The starting design is a 92-residue helical minibinder against an ABM domain-containing protein.

Target sequence: MDINHGFHATMTAQPGKGDALVELLLNAPALSNSDCVVFLVGRSAANSDVVFVTEGWTSQEAHGRFFASEAAKAYIAQFGPLVDGDAQYVDEVPVGGKAAIK

Starting binder sequence: MIEEAIKLAEESIERLKRIYRENPELPPEFYWGFLMALNYVKRVLKTALPKGKVSKEDIQNMKDILRVFSDEPLFEKIADEMIEILDKLEKQ

In silico complex, binder last:
Amino acid sequence: MDINHGFHATMTAQPGKGDALVELLLNAPALSNSDCVVFLVGRSAANSDVVFVTEGWTSQEAHGRFFASEAAKAYIAQFGPLVDGDAQYVDEVPVGGKAAIK
Amino acid sequence: MIEEAIKLAEESIERLKRIYRENPELPPEFYWGFLMALNYVKRVLKTALPKGKVSKEDIQNMKDILRVFSDEPLFEKIADEMIEILDKLEKQ
């Protein structure tokens, strides 16, 4: 399974909404998309309202097709009341490694 | 032309933030959706900049994303301007 596009996101939840943000991420439609190979959610050990997401996709084009879908639109709308400010993204070209993701 | 599109995306994000500040009745869902769309467009264009071109599929996806997330009338002009510059990139 080839991973040719990835990114890291950092999102800050509204105060006290870190649990809700994590729950929304763990129910992402991307989790059932065969082009989404890596979807890892973590929390800052120092501030549980800061959430990290690592995604790996078979291609940037496949991620774009997902993002344009009605399922993605409905899902992304739910972040509005949960997130404080902007998400920070770093795009990457995956080169290798090991992941143990269910 | 890619640099010009990146600059317009950056300006569009700032314009969106101003619209949201000036219209407190707007649902945060609409704001965040369109903010995500504009940031996606900016990121794809920045990734393409060292390559000197943007793939046809990436252009189509960016336009589709802008359309999907711009249902709010206050965002329509921003979306139209971004789509117009993406159309120009496609023809270059």

All structures and binding changes here are computed predictions, not laboratory measurements.

The binder lays its second and third helices against a mostly helical face of the target. On helix 2, W32, M36 and Y40 cover a largely nonpolar patch around target F67, I76 and F79, while R43 reaches a strand bearing target Y89 and D91. Helix 3 runs past the polar target residues Q60, E61, R65 and K73. Each mutant is made from the baseline, the best design so far, which at first is this starting design.

## Mutant 1: E29A+I65E

Binder E29, on helix 2, rests against target A77 and P81, and binder I65, on helix 3, against target F67 and A68. E29A+I65E renders the binder far less potent in predicted binding and is dropped. No reliable placement on the target emerges. Lost packing at binder position 29 or a charge beside target F67 could be responsible.

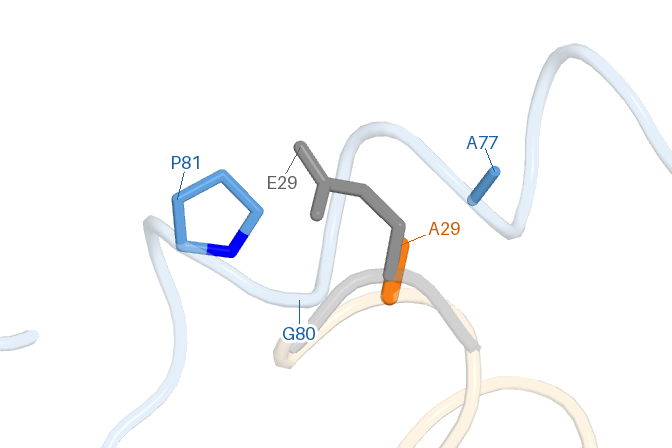
E29A, overlaid on the baseline pose near target A77, G80 and P81, with the old side chain gray, the new one orange and target residues blue. Here and below, any dashes link polar atoms that lie close in one sampled model; the description keeps to bonds found in a majority of the models.

## Mutant 2: K17Y+R43L

Binder K17, on helix 1, forms a salt bridge with target D86. Binder R43, on helix 2, forms one with target D91 and lies against target Y89. Carrying K17Y+R43L, the binder is predicted to bind far worse than the baseline, which stands. The complex is too uncertain to read, but removing both positive partners of the target aspartates is a plausible cause.

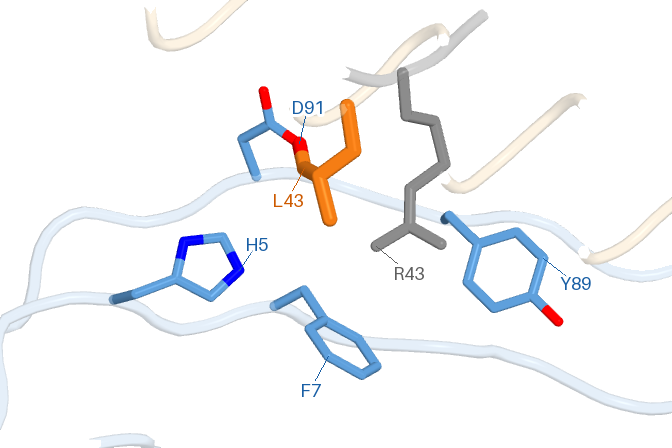
R43L beside target H5, F7, Y89 and D91.

## Mutant 3: K17N

Binder K17, the partner of target D86, now changes alone to a shorter, neutral asparagine. Predicted binding stays put with K17N, and the baseline is unchanged. Binder N17 makes no lasting contact, and binder P28 and E29 lose target G80 and P81, respectively. The salt bridge seems dispensable, which casts suspicion on R43L in mutant 2 without clearing the tyrosine.

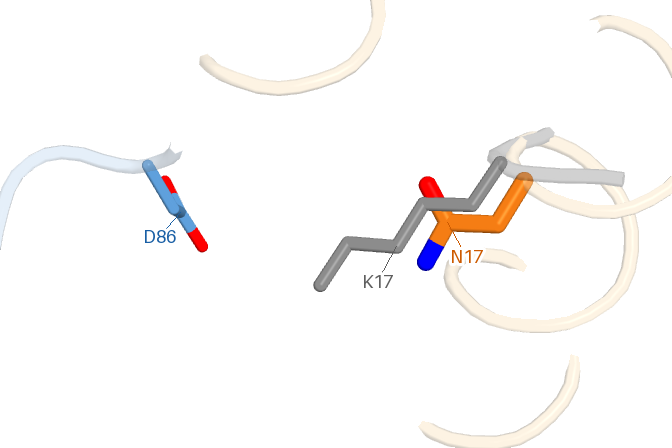
K17N beside target D86.

## Mutant 4: L35M+Y40F

On binder helix 2, L35 grazes target D86, and Y40 lies across target H63, G64 and F67. With L35M+Y40F, modelled target engagement is comparable to the baseline, so the pair is not kept. Both new side chains retain those contacts, suggesting that the ring can serve without its hydroxyl. Target D86 trades its salt bridge with binder K17 for a hydrogen bond with binder Y31, and binder P28 and E29 lose some packing.

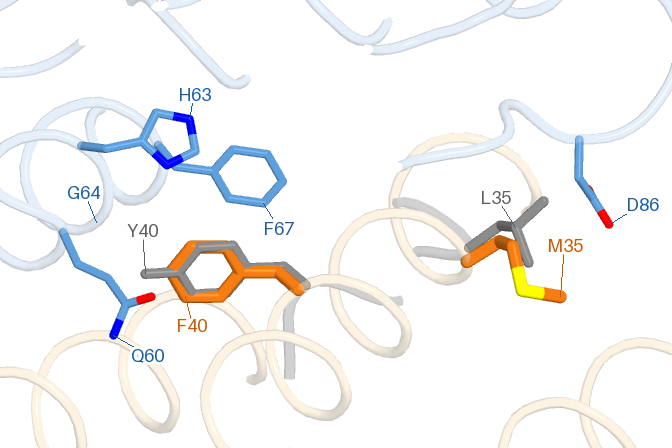
L35M+Y40F with target Q60, H63, G64, F67 and D86.

## Mutant 5: D58N

Binder D58, on helix 3, hydrogen-bonds to target Q60 and sits against target E61, another acid. If the binder takes D58N, it is expected to bind more strongly, and this mutant becomes the baseline. Binder N58 hydrogen-bonds to both target Q60 and E61, and binder Y40 gains a hydrogen bond to the backbone of target G64. The similarly sized amide probably helps by replacing charge repulsion with a hydrogen-bond donor.

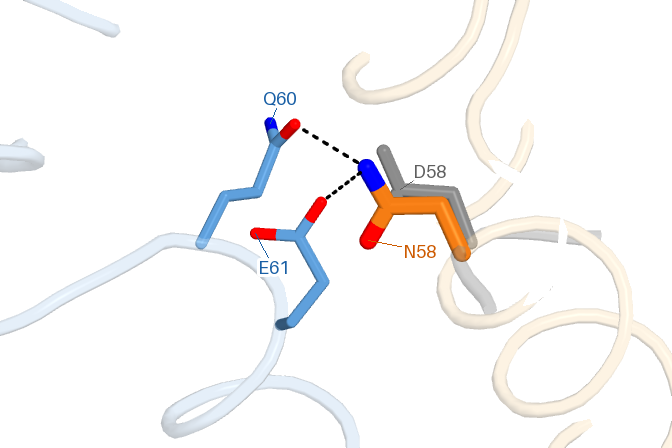
D58N beside target Q60 and E61.

## Mutant 6: M36E+I65T

Binder M36, on helix 2, touches target F67, I76 and Y89, while binder I65 touches target F67 and A68. M36E+I65T renders the binder more potent in the prediction, and both replacements join D58N in the baseline.

Binder E36 leaves target F67 but still meets target I76 and Y89, adding a hydrogen bond to the tyrosine. Binder T65 stays against target F67, and binder Y40 loses its recent hydrogen bond. A carboxylate suits a tyrosine hydroxyl, which may explain the gain, but neither replacement is tested alone.

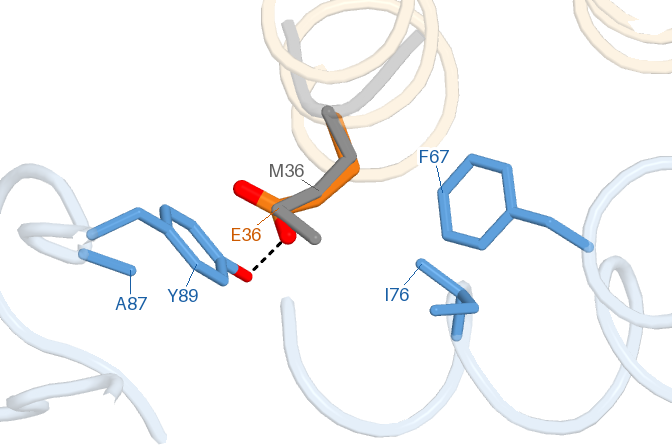
M36E among target F67, I76, A87 and Y89.

## Mutant 7: E36D

Binder E36, which contacts target I76 and hydrogen-bonds to target Y89, is shortened by one carbon. Carrying E36D, the binder is computed to bind far worse than the baseline, so glutamate stays. Binder D36 keeps those interactions and also touches target F67, while binder F69 loses that ring. The contacts do not explain so large a drop, though the shorter reach may leave the charge less well solvated.

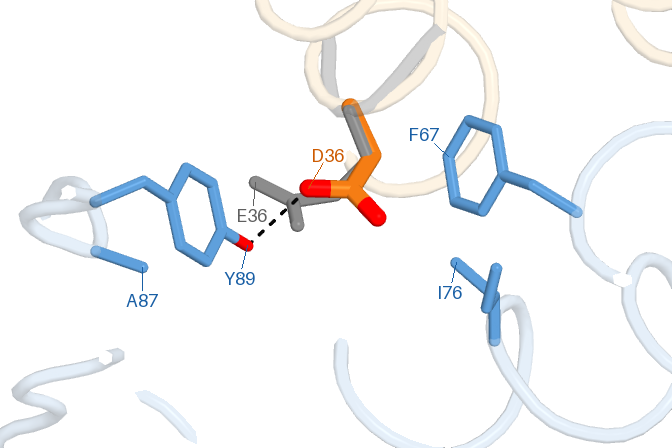
E36D among target F67, I76, A87 and Y89.

## Mutant 8: E57I

Binder E57, on helix 3, lies against target E61 and forms a salt bridge with target R65. On E57I, predicted binding holds level, and the replacement is not adopted. Binder I57 touches only target E61, so the salt bridge apparently adds little net benefit. Binder F69 again loses target F67, making that loss an unlikely explanation for mutant 7.

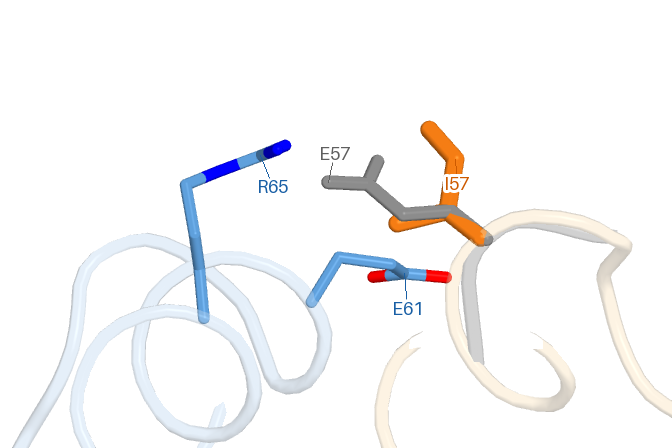
E57I beside target E61 and R65.

## Mutant 9: D64N

Binder D64, on helix 3, only brushes target A68. The effect of D64N on modelled engagement is negligible, and the baseline stands. Binder N64 makes the same glancing contact, and binder F69 slips off target F67. Unlike at binder position 58, there seems to be no repulsion here for an amide to relieve.

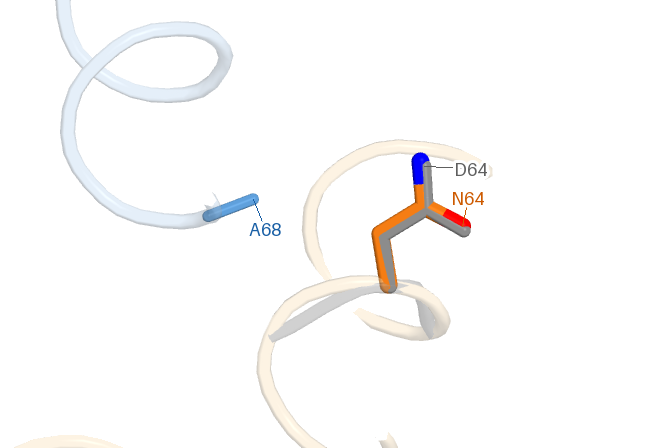
D64N beside target A68.

## Mutant 10: N61E

Binder N61, on helix 3, hydrogen-bonds to the backbone of target E61 and fits against target G64 and R65. Given N61E, the binder is expected to bind much less strongly, so asparagine stays.

The new glutamate gains a salt bridge with target R65 but loses the backbone bond. Binder V44 and T47 also let go of target Q60, and binder E57 sits close to the like charge of target E61. A carboxylate cannot donate a hydrogen bond as the amide can, and the new ion pair probably fails to compensate.

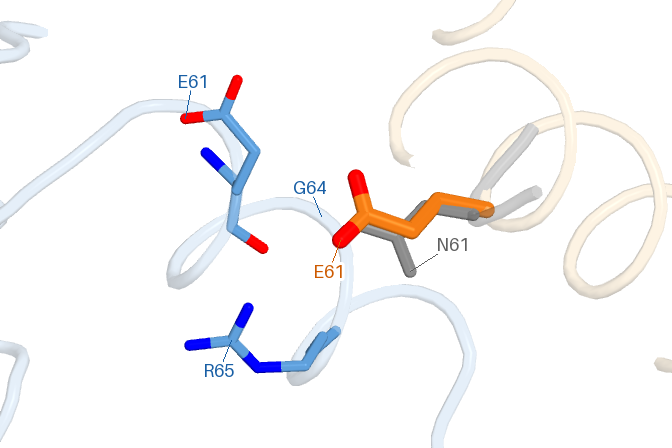
Binder N61E beside target E61, G64 and R65.

## Mutant 11: E29V

Binder E29, resting on target A77 and P81, becomes a short, branched valine. E29V renders the binder far less potent in predicted binding and is discarded. Binder V29 reaches only target A77, binder P28 loses target G80, and binder W32 loses target V83 and D86. Valine is less suited to helices and may unsettle this whole end of the interface.

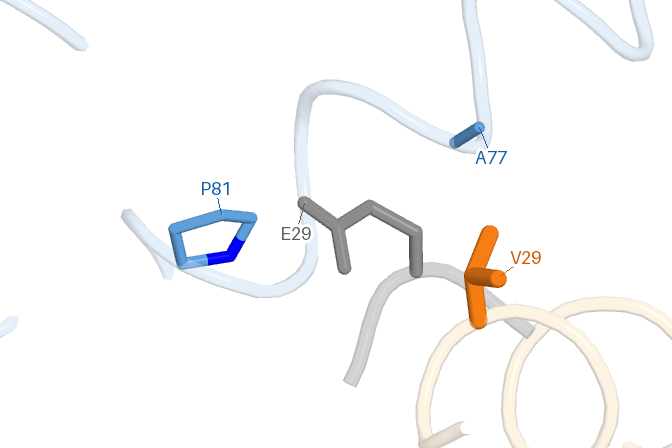
E29V beside target A77 and P81.

## Mutant 12: E29M

The same binder glutamate, against target A77 and P81, now becomes a long, flexible methionine. Carrying E29M, the binder is predicted to bind worse than the baseline, which is retained. Binder M29 also touches only target A77, but neighbouring contacts survive, perhaps explaining why it costs less than valine. Length alone apparently does not substitute for glutamate.

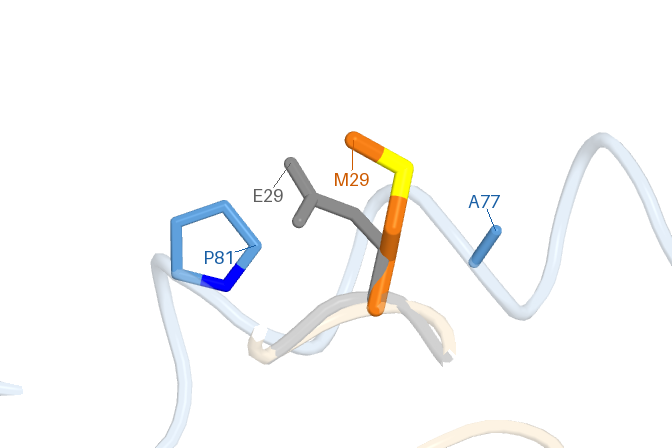
E29M beside target A77 and P81.

## Mutant 13: G33S+N39T

On binder helix 2, G33 skims target I76, and N39 has no consistent partner. With G33S+N39T, predicted binding goes up, and both replacements enter the baseline.

Binder S33 lightly touches target I76 and A77, binder T39 settles against target Y89, and binder W32 gains a hydrogen bond to the backbone of target I76. Meanwhile, binder V68 loses its backbone hydrogen bond to target K73, and binder F69 leaves target F67 and K73. Serine may steady the helix and threonine may add useful packing, but their shares cannot be separated.

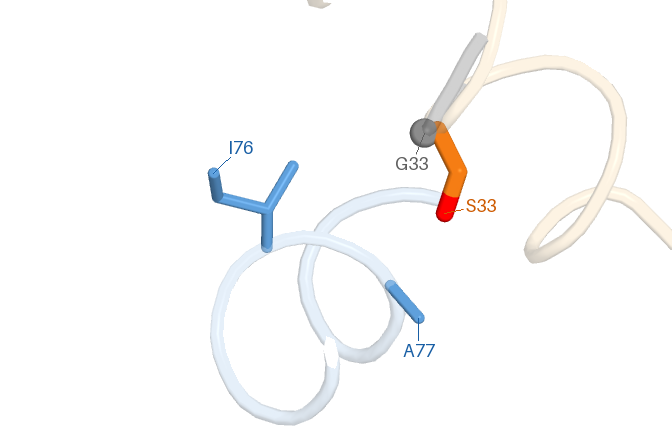
G33S beside target I76 and A77.

## Mutant 14: E29V+N61R

Binder E29 meets target A77 and P81, while binder N61 bonds to the backbone of target E61 beside target G64 and R65. Under E29V+N61R, computed engagement is greatly reduced, and the baseline holds. No trustworthy pose results. Valine is already costly alone, and arginine may be too bulky so close to the target helix.

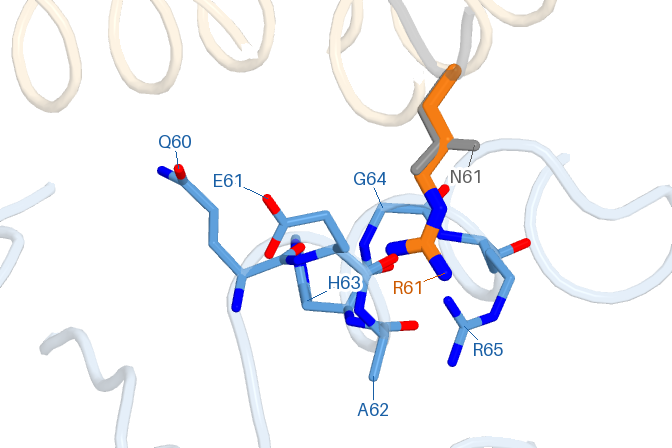
N61R, overlaid on the baseline pose along target Q60 through R65.

## Mutant 15: W32V

Binder W32 spreads over target I76, F79, G80, V83, D86 and A87 and hydrogen-bonds to the backbone of target I76. If the binder takes W32V, it is expected to bind far more weakly, so tryptophan stays. The mutant cannot be placed with confidence. The likely reason is that valine offers neither the broad indole surface nor its hydrogen-bond donor.

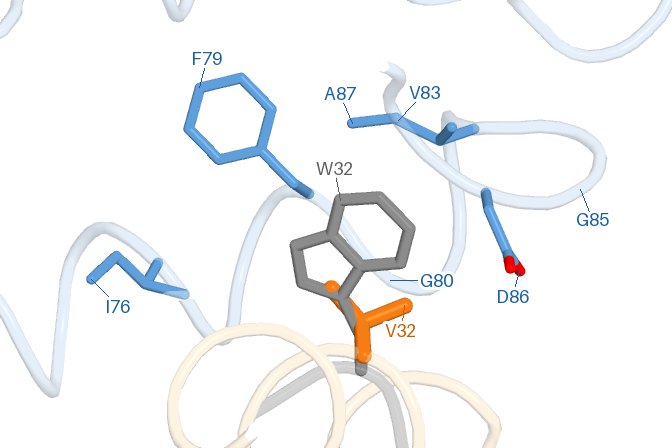
W32V, overlaid on the baseline pose near target I76, F79, G80, V83, D86 and A87.

## Mutant 16: A37L+Y40V

On binder helix 2, A37 just reaches target F67, and Y40 covers target H63, G64 and F67. A37L+Y40V renders the binder much less potent in the prediction and is set aside. Its docking is uncertain. Since phenylalanine is tolerated at binder position 40, loss of the ring is a plausible cause, although leucine could also crowd target F67.

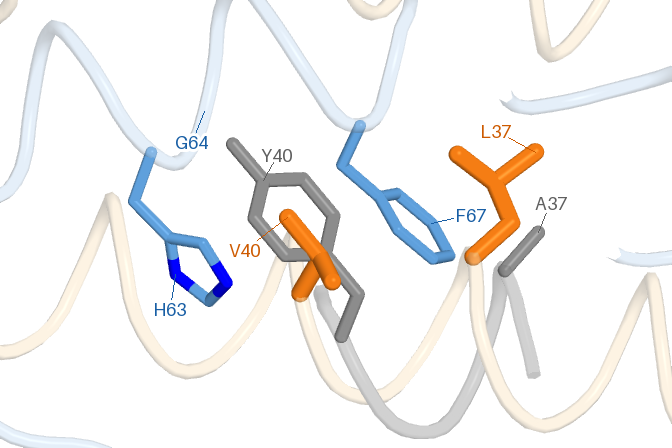
A37L+Y40V with target H63, G64 and F67.

## Mutant 17: E29V+S55Y

Binder E29 lies on target A77 and P81, and binder S55, in the loop before helix 3, hydrogen-bonds to target E61. Carrying E29V+S55Y, the binder is modelled to bind worse than the baseline, and neither replacement is kept.

Binder V29 has no stable contact, binder Y55 only grazes target E61, and binder P28 leaves target G80 and P81, though binder L35 gains packing against target D86. Valine could account for the decline, so the tyrosine's effect is unclear.

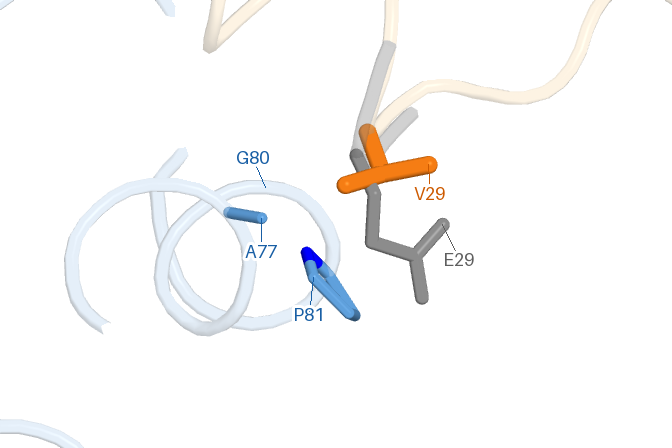
E29V near target A77, G80 and P81.

## Mutant 18: E29Y+S33M

Binder E29 contacts target A77 and P81, and one turn along, binder S33 brushes target I76 and A77. With E29Y+S33M, predicted binding falls sharply, leaving the baseline in place. Binder Y29 skims target A77 and G80, while binder M33 and L35 meet target A77 and D86, respectively. Binder P28 loses target G80 and P81, and binder W32 loses target D86. The added bulk may prop the helices apart.

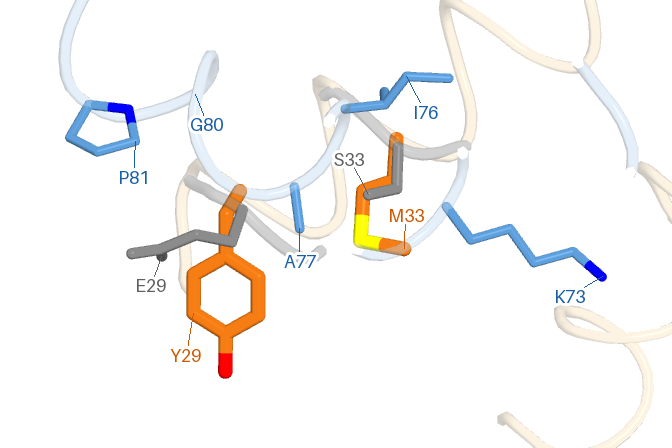
E29Y+S33M with target K73, I76, A77, G80 and P81.

## Mutant 19: E29K+R43N

Binder E29 sits against target A77 and P81, and binder R43 lies on target Y89 while pairing with target D91. The effect of E29K+R43N is a large reduction in predicted engagement, and the pair is dropped. There is no dependable pose to inspect. Either the charge reversal or the removal of the arginine's salt bridge could contribute.

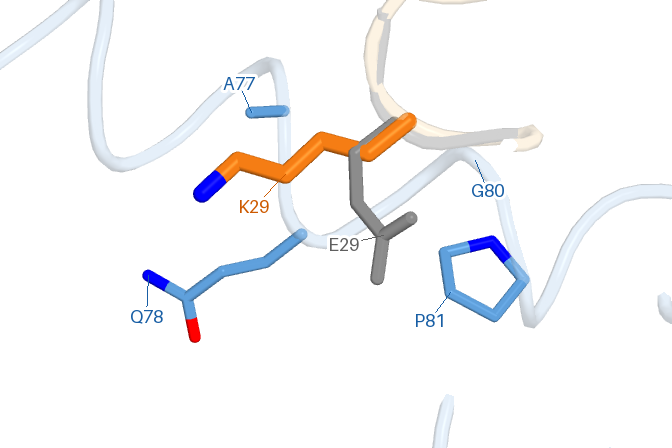
E29K, overlaid on the baseline pose near target A77, Q78, G80 and P81.

## The final design and what the target wants

The best design is mutant 13, carrying G33S+M36E+N39T+D58N+I65T. It is predicted to bind far better than the starting design, and its interface is modelled with confidence.

Final binder sequence: MIEEAIKLAEESIERLKRIYRENPELPPEFYWSFLEALTYVKRVLKTALPKGKVSKENIQNMKDTLRVFSDEPLFEKIADEMIEILDKLEKQ

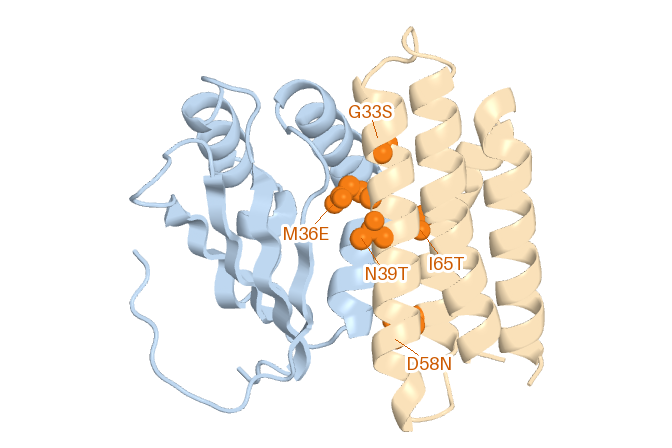
The final complex, with the target pale blue, the binder pale orange and side chains that differ from the start as orange spheres.

On binder helix 2, the predictions favor tryptophan at 32 over target I76 and F79, and an aromatic ring at 40 against target H63, G64 and F67. They prefer glutamate to aspartate at binder position 36, facing target Y89. Every mutant replacing binder E29 fares worse, although that glutamate has no charged target partner. Binder R43, opposite target D91, also looks worth keeping, but is changed only in pairs.

On binder helix 3, the predictions favor asparagine at 58 and 61, where neutral amides can hydrogen-bond around target Q60 and E61. Serine at binder position 33 and threonine at 39 and 65 belong to favorable pairs, with their individual contributions unknown. Binder K17, E57 and D64 each tolerate a neutral replacement.

The predictions argue against acids at binder positions 58 and 61, and against shrinking binder W32 or E36. Less certainly, they also disfavor losing the ring at binder position 40 or adding bulk at 33, 37 or 61.